Changing a nanobody against an ANTAR domain protein

The target is an ANTAR domain-containing protein from Micromonosporaceae, possibly a single domain of it: MQTALRSRVLIEQAKGVLAERLKLDMAEAFTLLRGDARNHNRRLSDLAQAIVDGTEQIPPATVANPPR

The starting nanobody, numbered sequentially along its chain: QVQLVESGGGLVQPGGSLRLSCVDSRSIISTSIANWYRQAPGKERELVAALTTGGNARYADSVKGRFTISRDNAKNTVYLQMRDLKPEDTAVYYCNLLSLSRGGGAPWGQGTQVTVSS

Every structure and binding effect here is predicted, and none is measured.

Problem: What do I33M in CDR1 and L100R in CDR3 do to the starting binder?

Solution: Computed binding goes down sharply, and no reliable pose emerges. The binder's Ile33 originally rests on target Leu24 and Leu32, and its Leu100 on target Leu18, Leu32, Leu33 and Asp36. A charged arginine probably suits those leucines poorly, though methionine may share the blame. The start remains the running best.

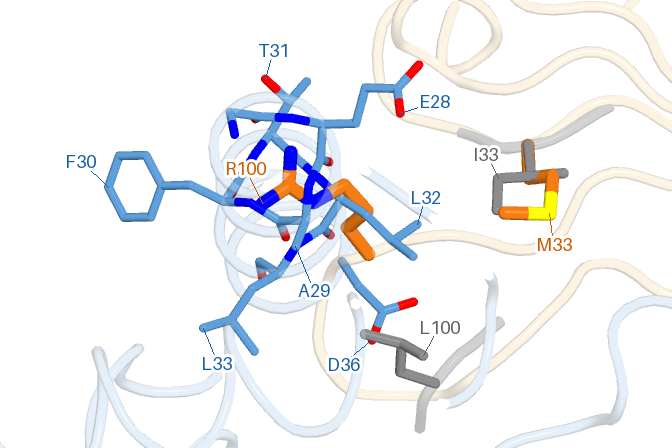
L100R and I33M, overlaid on the earlier pose near target Glu28, Leu32 and Asp36, with old side chains gray, new ones orange and target residues blue. The close-ups each come from a single predicted structure, whose polar contacts are dashed; the description keeps to bonds found in a majority of the models.

Problem: How does the binder fare with T31V and S32Y in CDR1 and T53P in CDR2?

Solution: Computed binding goes up, making this the running best. Where serine only grazed the target, Tyr32 lies against target Leu32 and Asp36 and hydrogen-bonds to Asp36 and Asn39. Val31 keeps its contact with target Gly35, while Pro53 stays on target Thr31 but gives up a hydrogen bond to Glu28's backbone. Tyrosine's reach is a plausible explanation, although no change is tested alone.

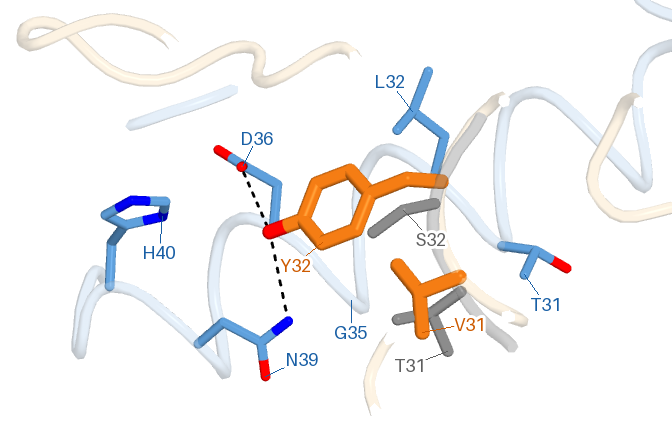
T31V and S32Y beside target Leu32, Gly35, Asp36 and Asn39.

Problem: What follows from V31R in CDR1 with L100I and R102N in CDR3?

Solution: The combination is predicted to be damaging and is dropped. Arg31 brings its positive charge close to the target's Arg38. Ile100 trades target Leu33 for Ile51, and Asn102 loses the backbone hydrogen bond to target Glu56. Repulsion and looser CDR3 attachment could both contribute.

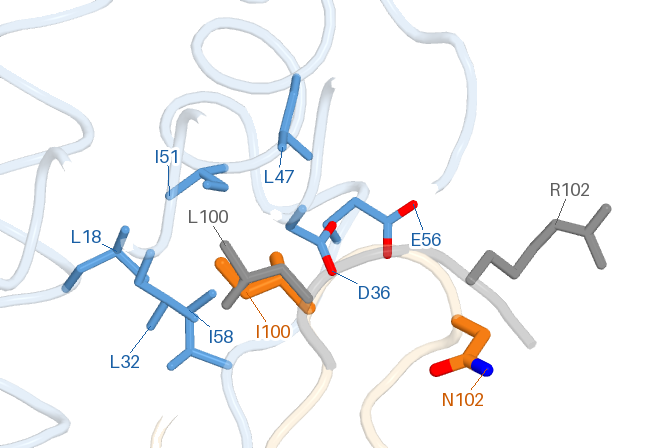
L100I and R102N with target Leu18, Leu32, Ile51 and Glu56.

Problem: What happens with Y32E in CDR1 and S101H in CDR3?

Solution: Computed binding goes down steeply, with no dependable pose, so neither is kept. Glutamate would replace the binder's Tyr32 with a negative charge beside target Asp36. Histidine may be too bulky where the binder's Ser101 hydrogen-bonds to target Asp36 and Arg42.

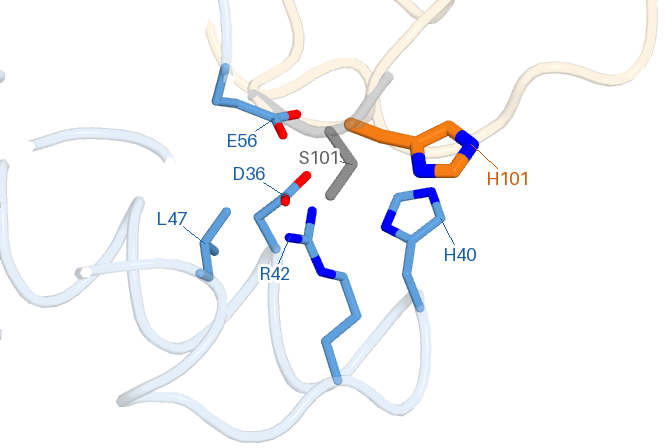
S101H near target Asp36, His40 and Arg42.

Problem: How do Y32F in CDR1 and N56W in CDR2 affect the running best?

Solution: They are predicted to be very damaging, and the binder cannot be placed with confidence. Phenylalanine lacks the hydroxyl that lets Tyr32 hydrogen-bond to the target, while tryptophan replaces the small amide bonded to target Glu28. Either could matter, and both are discarded.

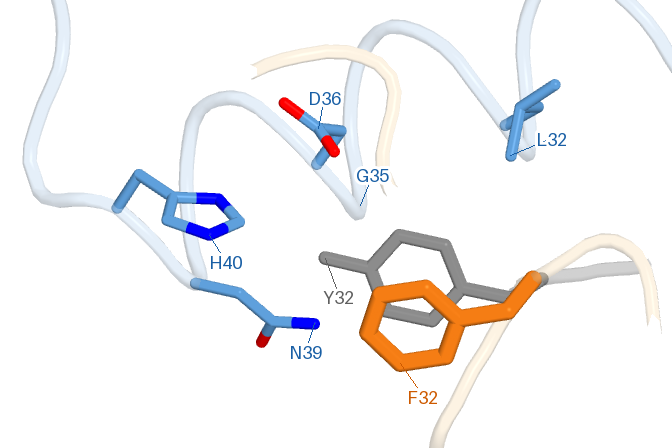
Y32F beside target Leu32, Asp36 and Asn39.

Problem: What about V31R, G54S and R102L, one in each CDR?

Solution: A large drop in computed binding rules them out. The binder shifts, and Arg31 finds no steady partner. Ser54 loses glycine's backbone hydrogen bond to target Glu28, and Leu102 lies on target His40 instead of bonding to Glu56. Losing links at separate sites may unseat the binder.

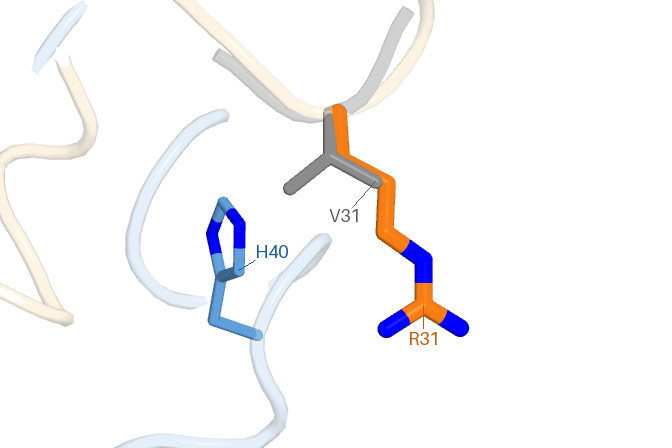
V31R near target His40, with the old binder overlaid on the new pose.

Problem: Where do S30F in CDR1 and T52I in CDR2 lead?

Solution: Computed binding goes down a long way, so the running best stands. Phe30 makes no lasting contact. Ile52 still touches target Leu24 but lacks threonine's hydroxyl for bonding to Glu28. The binder's Gly54 also loses its bond to that glutamate, and its Tyr32 the bond to target Asp36, suggesting that the disturbance spreads.

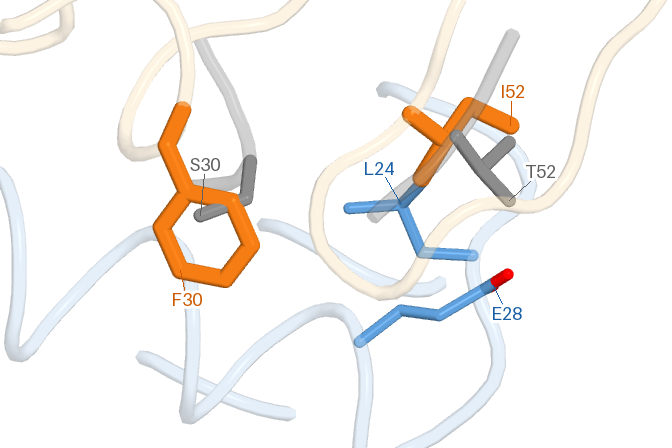
T52I and S30F with target Leu24 and Glu28.

Problem: What is the effect of V31S and Y32S, side by side in CDR1?

Solution: The pair is predicted to be damaging and is left behind. Ser31 gains a hydrogen bond to target Asn39, but Ser32 has no steady hold on the target. The pose moves, and the binder's Thr52 leaves target Leu24 and Glu28. The new bond apparently cannot make up for these losses.

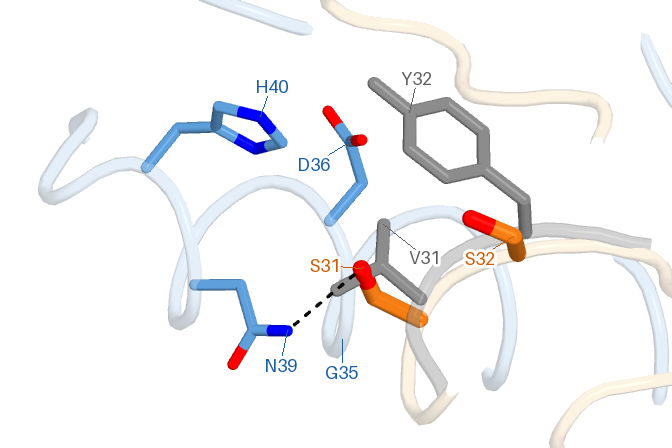
V31S and Y32S near target Gly35, Asp36 and Asn39, with the old binder overlaid on the new pose.

Problem: How does the design respond to P53K in CDR2 and L100F in CDR3?

Solution: Computed binding goes down heavily, leaving no trustworthy pose. Phenylalanine is hydrophobic, but its rigid ring may not fit where the binder's Leu100 nestles among target leucines. Lysine also puts a flexible, charged chain where proline met target Thr31. Neither change survives.

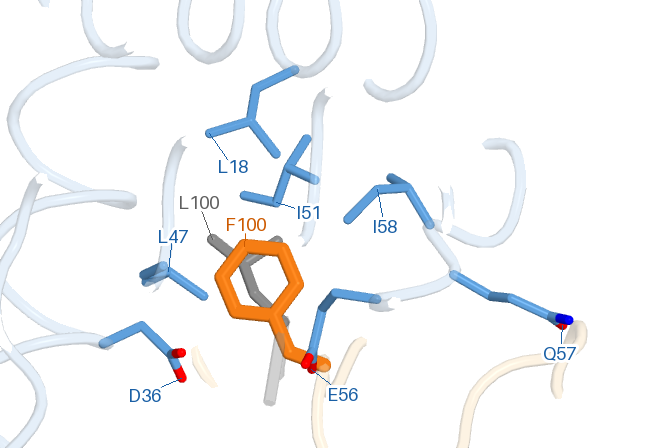
L100F among target Leu18, Leu47, Ile51 and Ile58.

Problem: What do L98S and S101T, both in CDR3, bring?

Solution: They are predicted to be advantageous and join the running best. Thr101 keeps serine's hydrogen bonds to target Asp36 and Arg42 and its contact with His40. Ser98 gives up target Leu22, while the binder's Trp108 picks up target Pro66. Threonine's extra methyl may steady the loop, but the contacts do not clearly explain the gain.

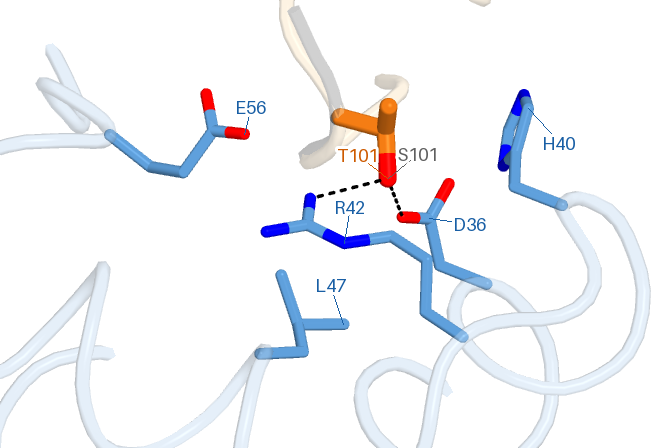
S101T beside target Asp36, His40 and Arg42.

Problem: What comes of A34T in CDR1, Y59L in CDR2 and S98L in CDR3?

Solution: Computed binding goes up, and all three are carried forward. The restored Leu98 again meets target Leu22, a natural hydrophobic pairing, although the binder's Trp108 leaves target Pro66 and Pro67. Thr34, like alanine, has no steady contact, and Leu59 only brushes target Val63 and Asn65. Since the previous step improved without Leu98, it cannot simply take the credit.

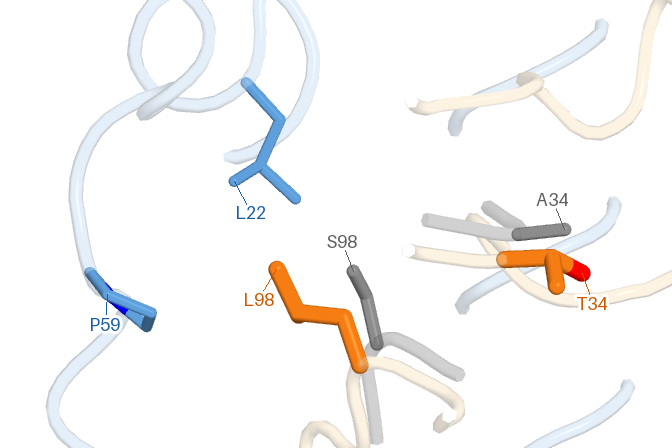
S98L and A34T with target Leu22 and Pro59.

Problem: How do V31M, P53Y and L98W, spread across the three CDRs, perform?

Solution: The set is predicted to be severely damaging and is rejected. In a shifted pose, Tyr53 takes over target Leu32 and Asp36 from the binder's Tyr32. Met31 moves from target Gly35 to His40, and Trp98 from target Leu22 to Pro59. The larger side chains seem to force a poorer arrangement despite their new contacts.

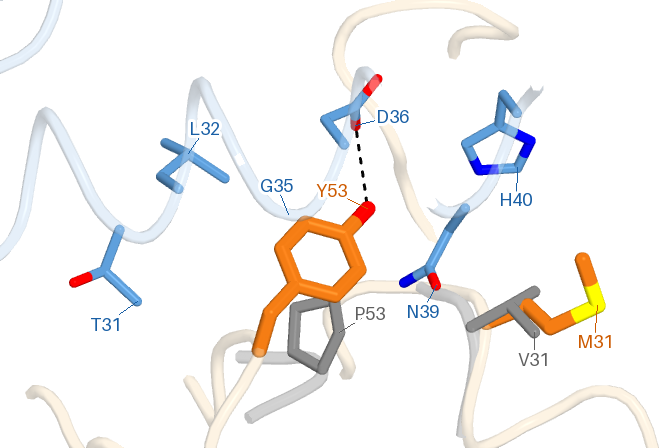
P53Y and V31M near target Leu32, Asp36 and His40, with the old binder overlaid on the new pose.

Problem: What results from Y32S and I33L in CDR1 with T101S in CDR3?

Solution: Computed binding goes down, and the running best is unchanged. Ser32 loses tyrosine's hydrogen bonds, and Leu33 only skims the surface where isoleucine sat on target Leu22 and Leu24. Ser101 keeps its side-chain bonds but loses its backbone bond to target Asp36. A looser CDR1 is one likely contributor.

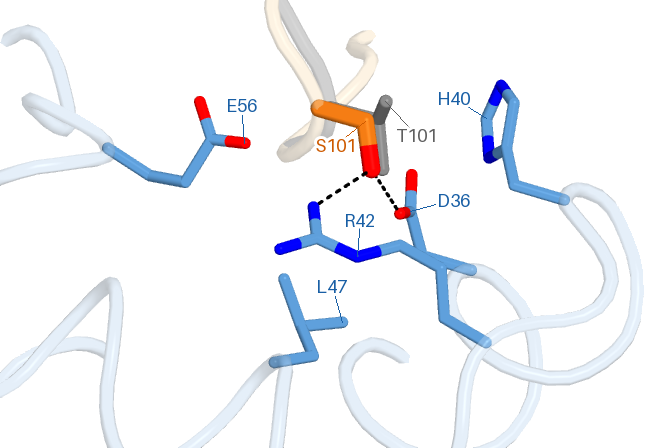
T101S with target Asp36, His40 and Arg42.

Problem: What do Y32R in CDR1, T52H in CDR2 and L100R in CDR3 do together?

Solution: They are predicted to be highly damaging, give no credible pose and are set aside. The binder's Leu100, which now also reaches target Leu47 and Ile58, again becomes a charged residue in hydrophobic surroundings. Replacing the binder's Tyr32 and Thr52 also threatens hydrogen bonds to target Asp36 and Glu28.

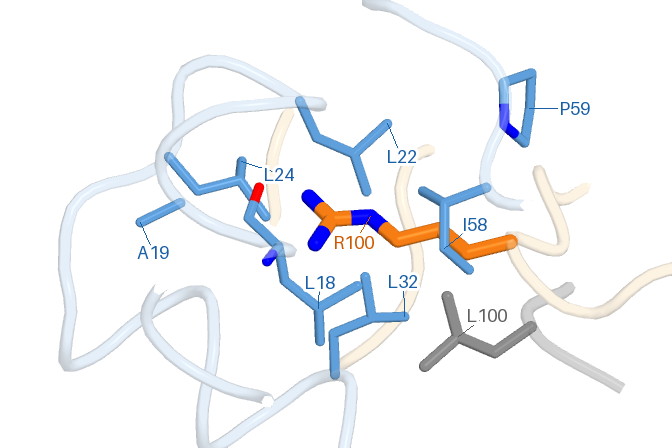
L100R overlaid on the earlier pose near target Leu18, Leu22, Leu32 and Ile58.

Problem: How does P53T in CDR2 work with T101S and R102S in CDR3?

Solution: Computed binding goes down markedly, so none is retained. Thr53 regains its hydrogen bond to the backbone of target Glu28, and Ser101 keeps threonine's contacts. Ser102 adds a bond to target Glu56 but loses arginine's to Thr55, and the binder's Leu100 leaves target Leu47. These modest differences hardly explain so large a drop.

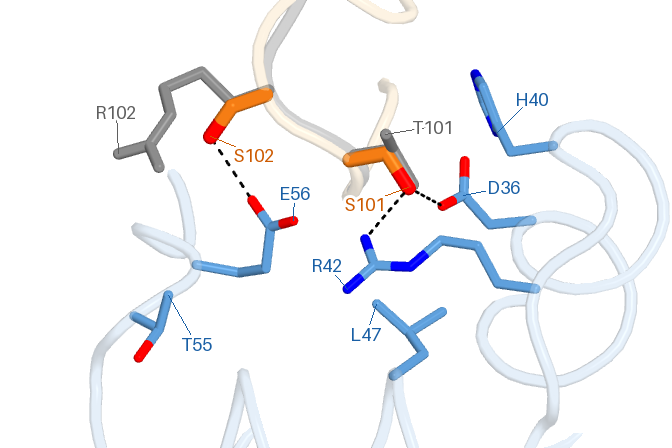
T101S and R102S beside target Asp36, Arg42, Thr55 and Glu56.

Problem: And P53I in CDR2 with T101S in CDR3?

Solution: This pair is predicted to be strongly damaging and is also dropped. Ile53 spreads from target Thr31 onto Glu28 and Leu32, while Ser101 holds the same partners as threonine. The binder's Asn56 loses target Glu28, and its Leu100 loses target Leu47. With the previous step, this suggests that Pro53, Thr101 or both help shape the loops.

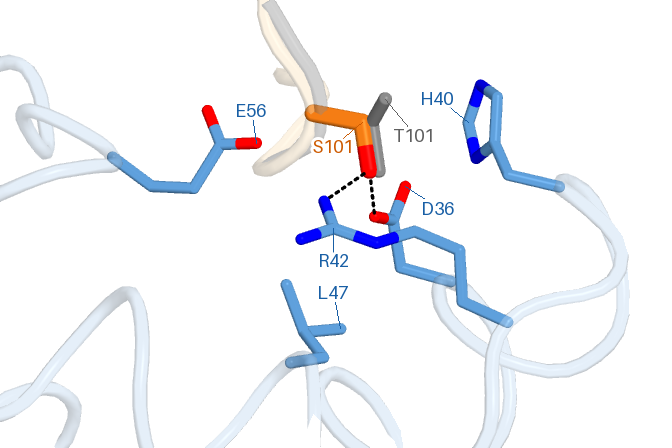
T101S next to target Asp36, His40 and Arg42.

Problem: What is the outcome of T52V and N56K in CDR2 with S99D in CDR3?

Solution: Computed binding goes down, and the changes are not adopted. The pose shifts, and Lys56 forms a salt bridge with target Glu28, but the binder's Val52 and Gly54 no longer hydrogen-bond there. Asp99 bonds to target His40 yet puts a negative charge near Asp36, serine's former partner. Repulsion and lost bonds probably outweigh the salt bridge.

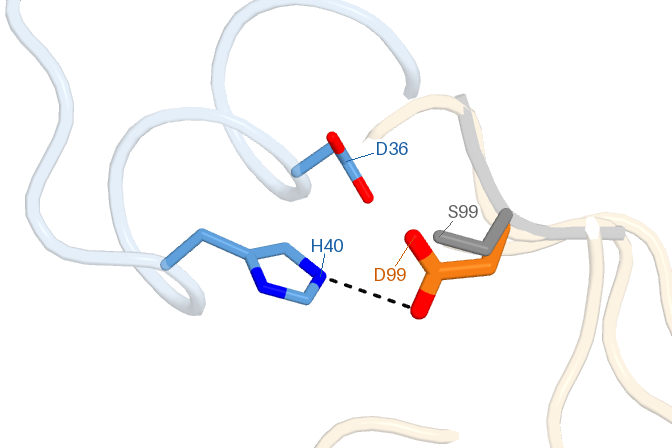
S99D near target Asp36 and His40.

Problem: What happens when G54Y in CDR2 accompanies L100R in CDR3?

Solution: Computed binding goes down drastically, with no convincing pose, and both are discarded. Tyrosine may crowd the spot where the binder's Gly54 backbone bonds to target Glu28. Arginine at 100 has accompanied a lost pose each time it appears, though always alongside other changes.

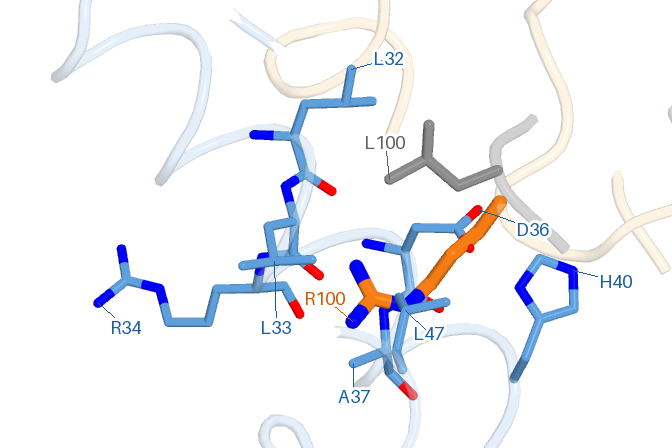
L100R overlaid on the earlier pose near target Leu32, Leu33, Asp36 and Leu47.

The best design overall carries T31V, S32Y, A34T, T53P, Y59L and S101T. Its computed binding is far better than the start's, with moderate confidence in the modelled interface.

Its sequence is: QVQLVESGGGLVQPGGSLRLSCVDSRSIISVYITNWYRQAPGKERELVAALTPGGNARLADSVKGRFTISRDNAKNTVYLQMRDLKPEDTAVYYCNLLSLTRGGGAPWGQGTQVTVSS

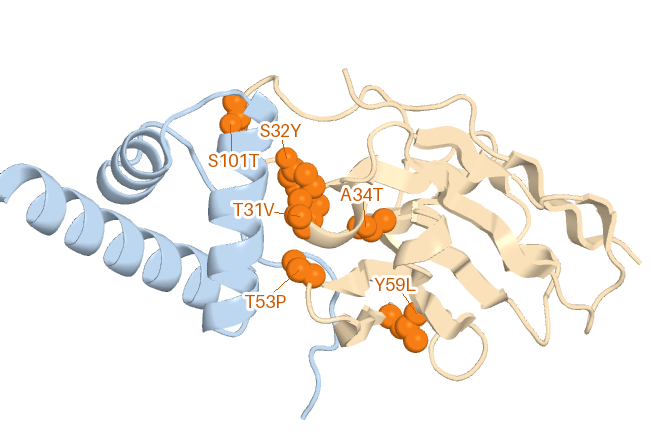
The final complex, with the target pale blue, the binder pale orange and side chains that differ from the start as orange spheres.

For this target, the predictions favor medium-sized aliphatic side chains on its hydrophobic surface: the binder's Leu100 among target Leu18, Leu32, Leu33, Leu47 and Ile58, with the binder's Ile33 and Leu98 on target Leu22. Around target Asp36 they favor neutral hydroxyl groups, supplied by the binder's Tyr32, Ser99 and Thr101. At target Glu28 they favor small hydrogen-bonding partners, the binder's Thr52, Gly54 and Asn56. Compact Val31 and Pro53 fit against the target's helix, while the binder's Arg58 and Arg102 bond to the backbone of target loops.

The predictions disfavor arginine or a ring at binder position 100, bulk at 53, 54 and 56, and losing Tyr32 or the hydroxyl at 52. They also argue against negative charge near target Asp36 and positive charge near target Arg38. Because every step combines changes, each preference remains an inference.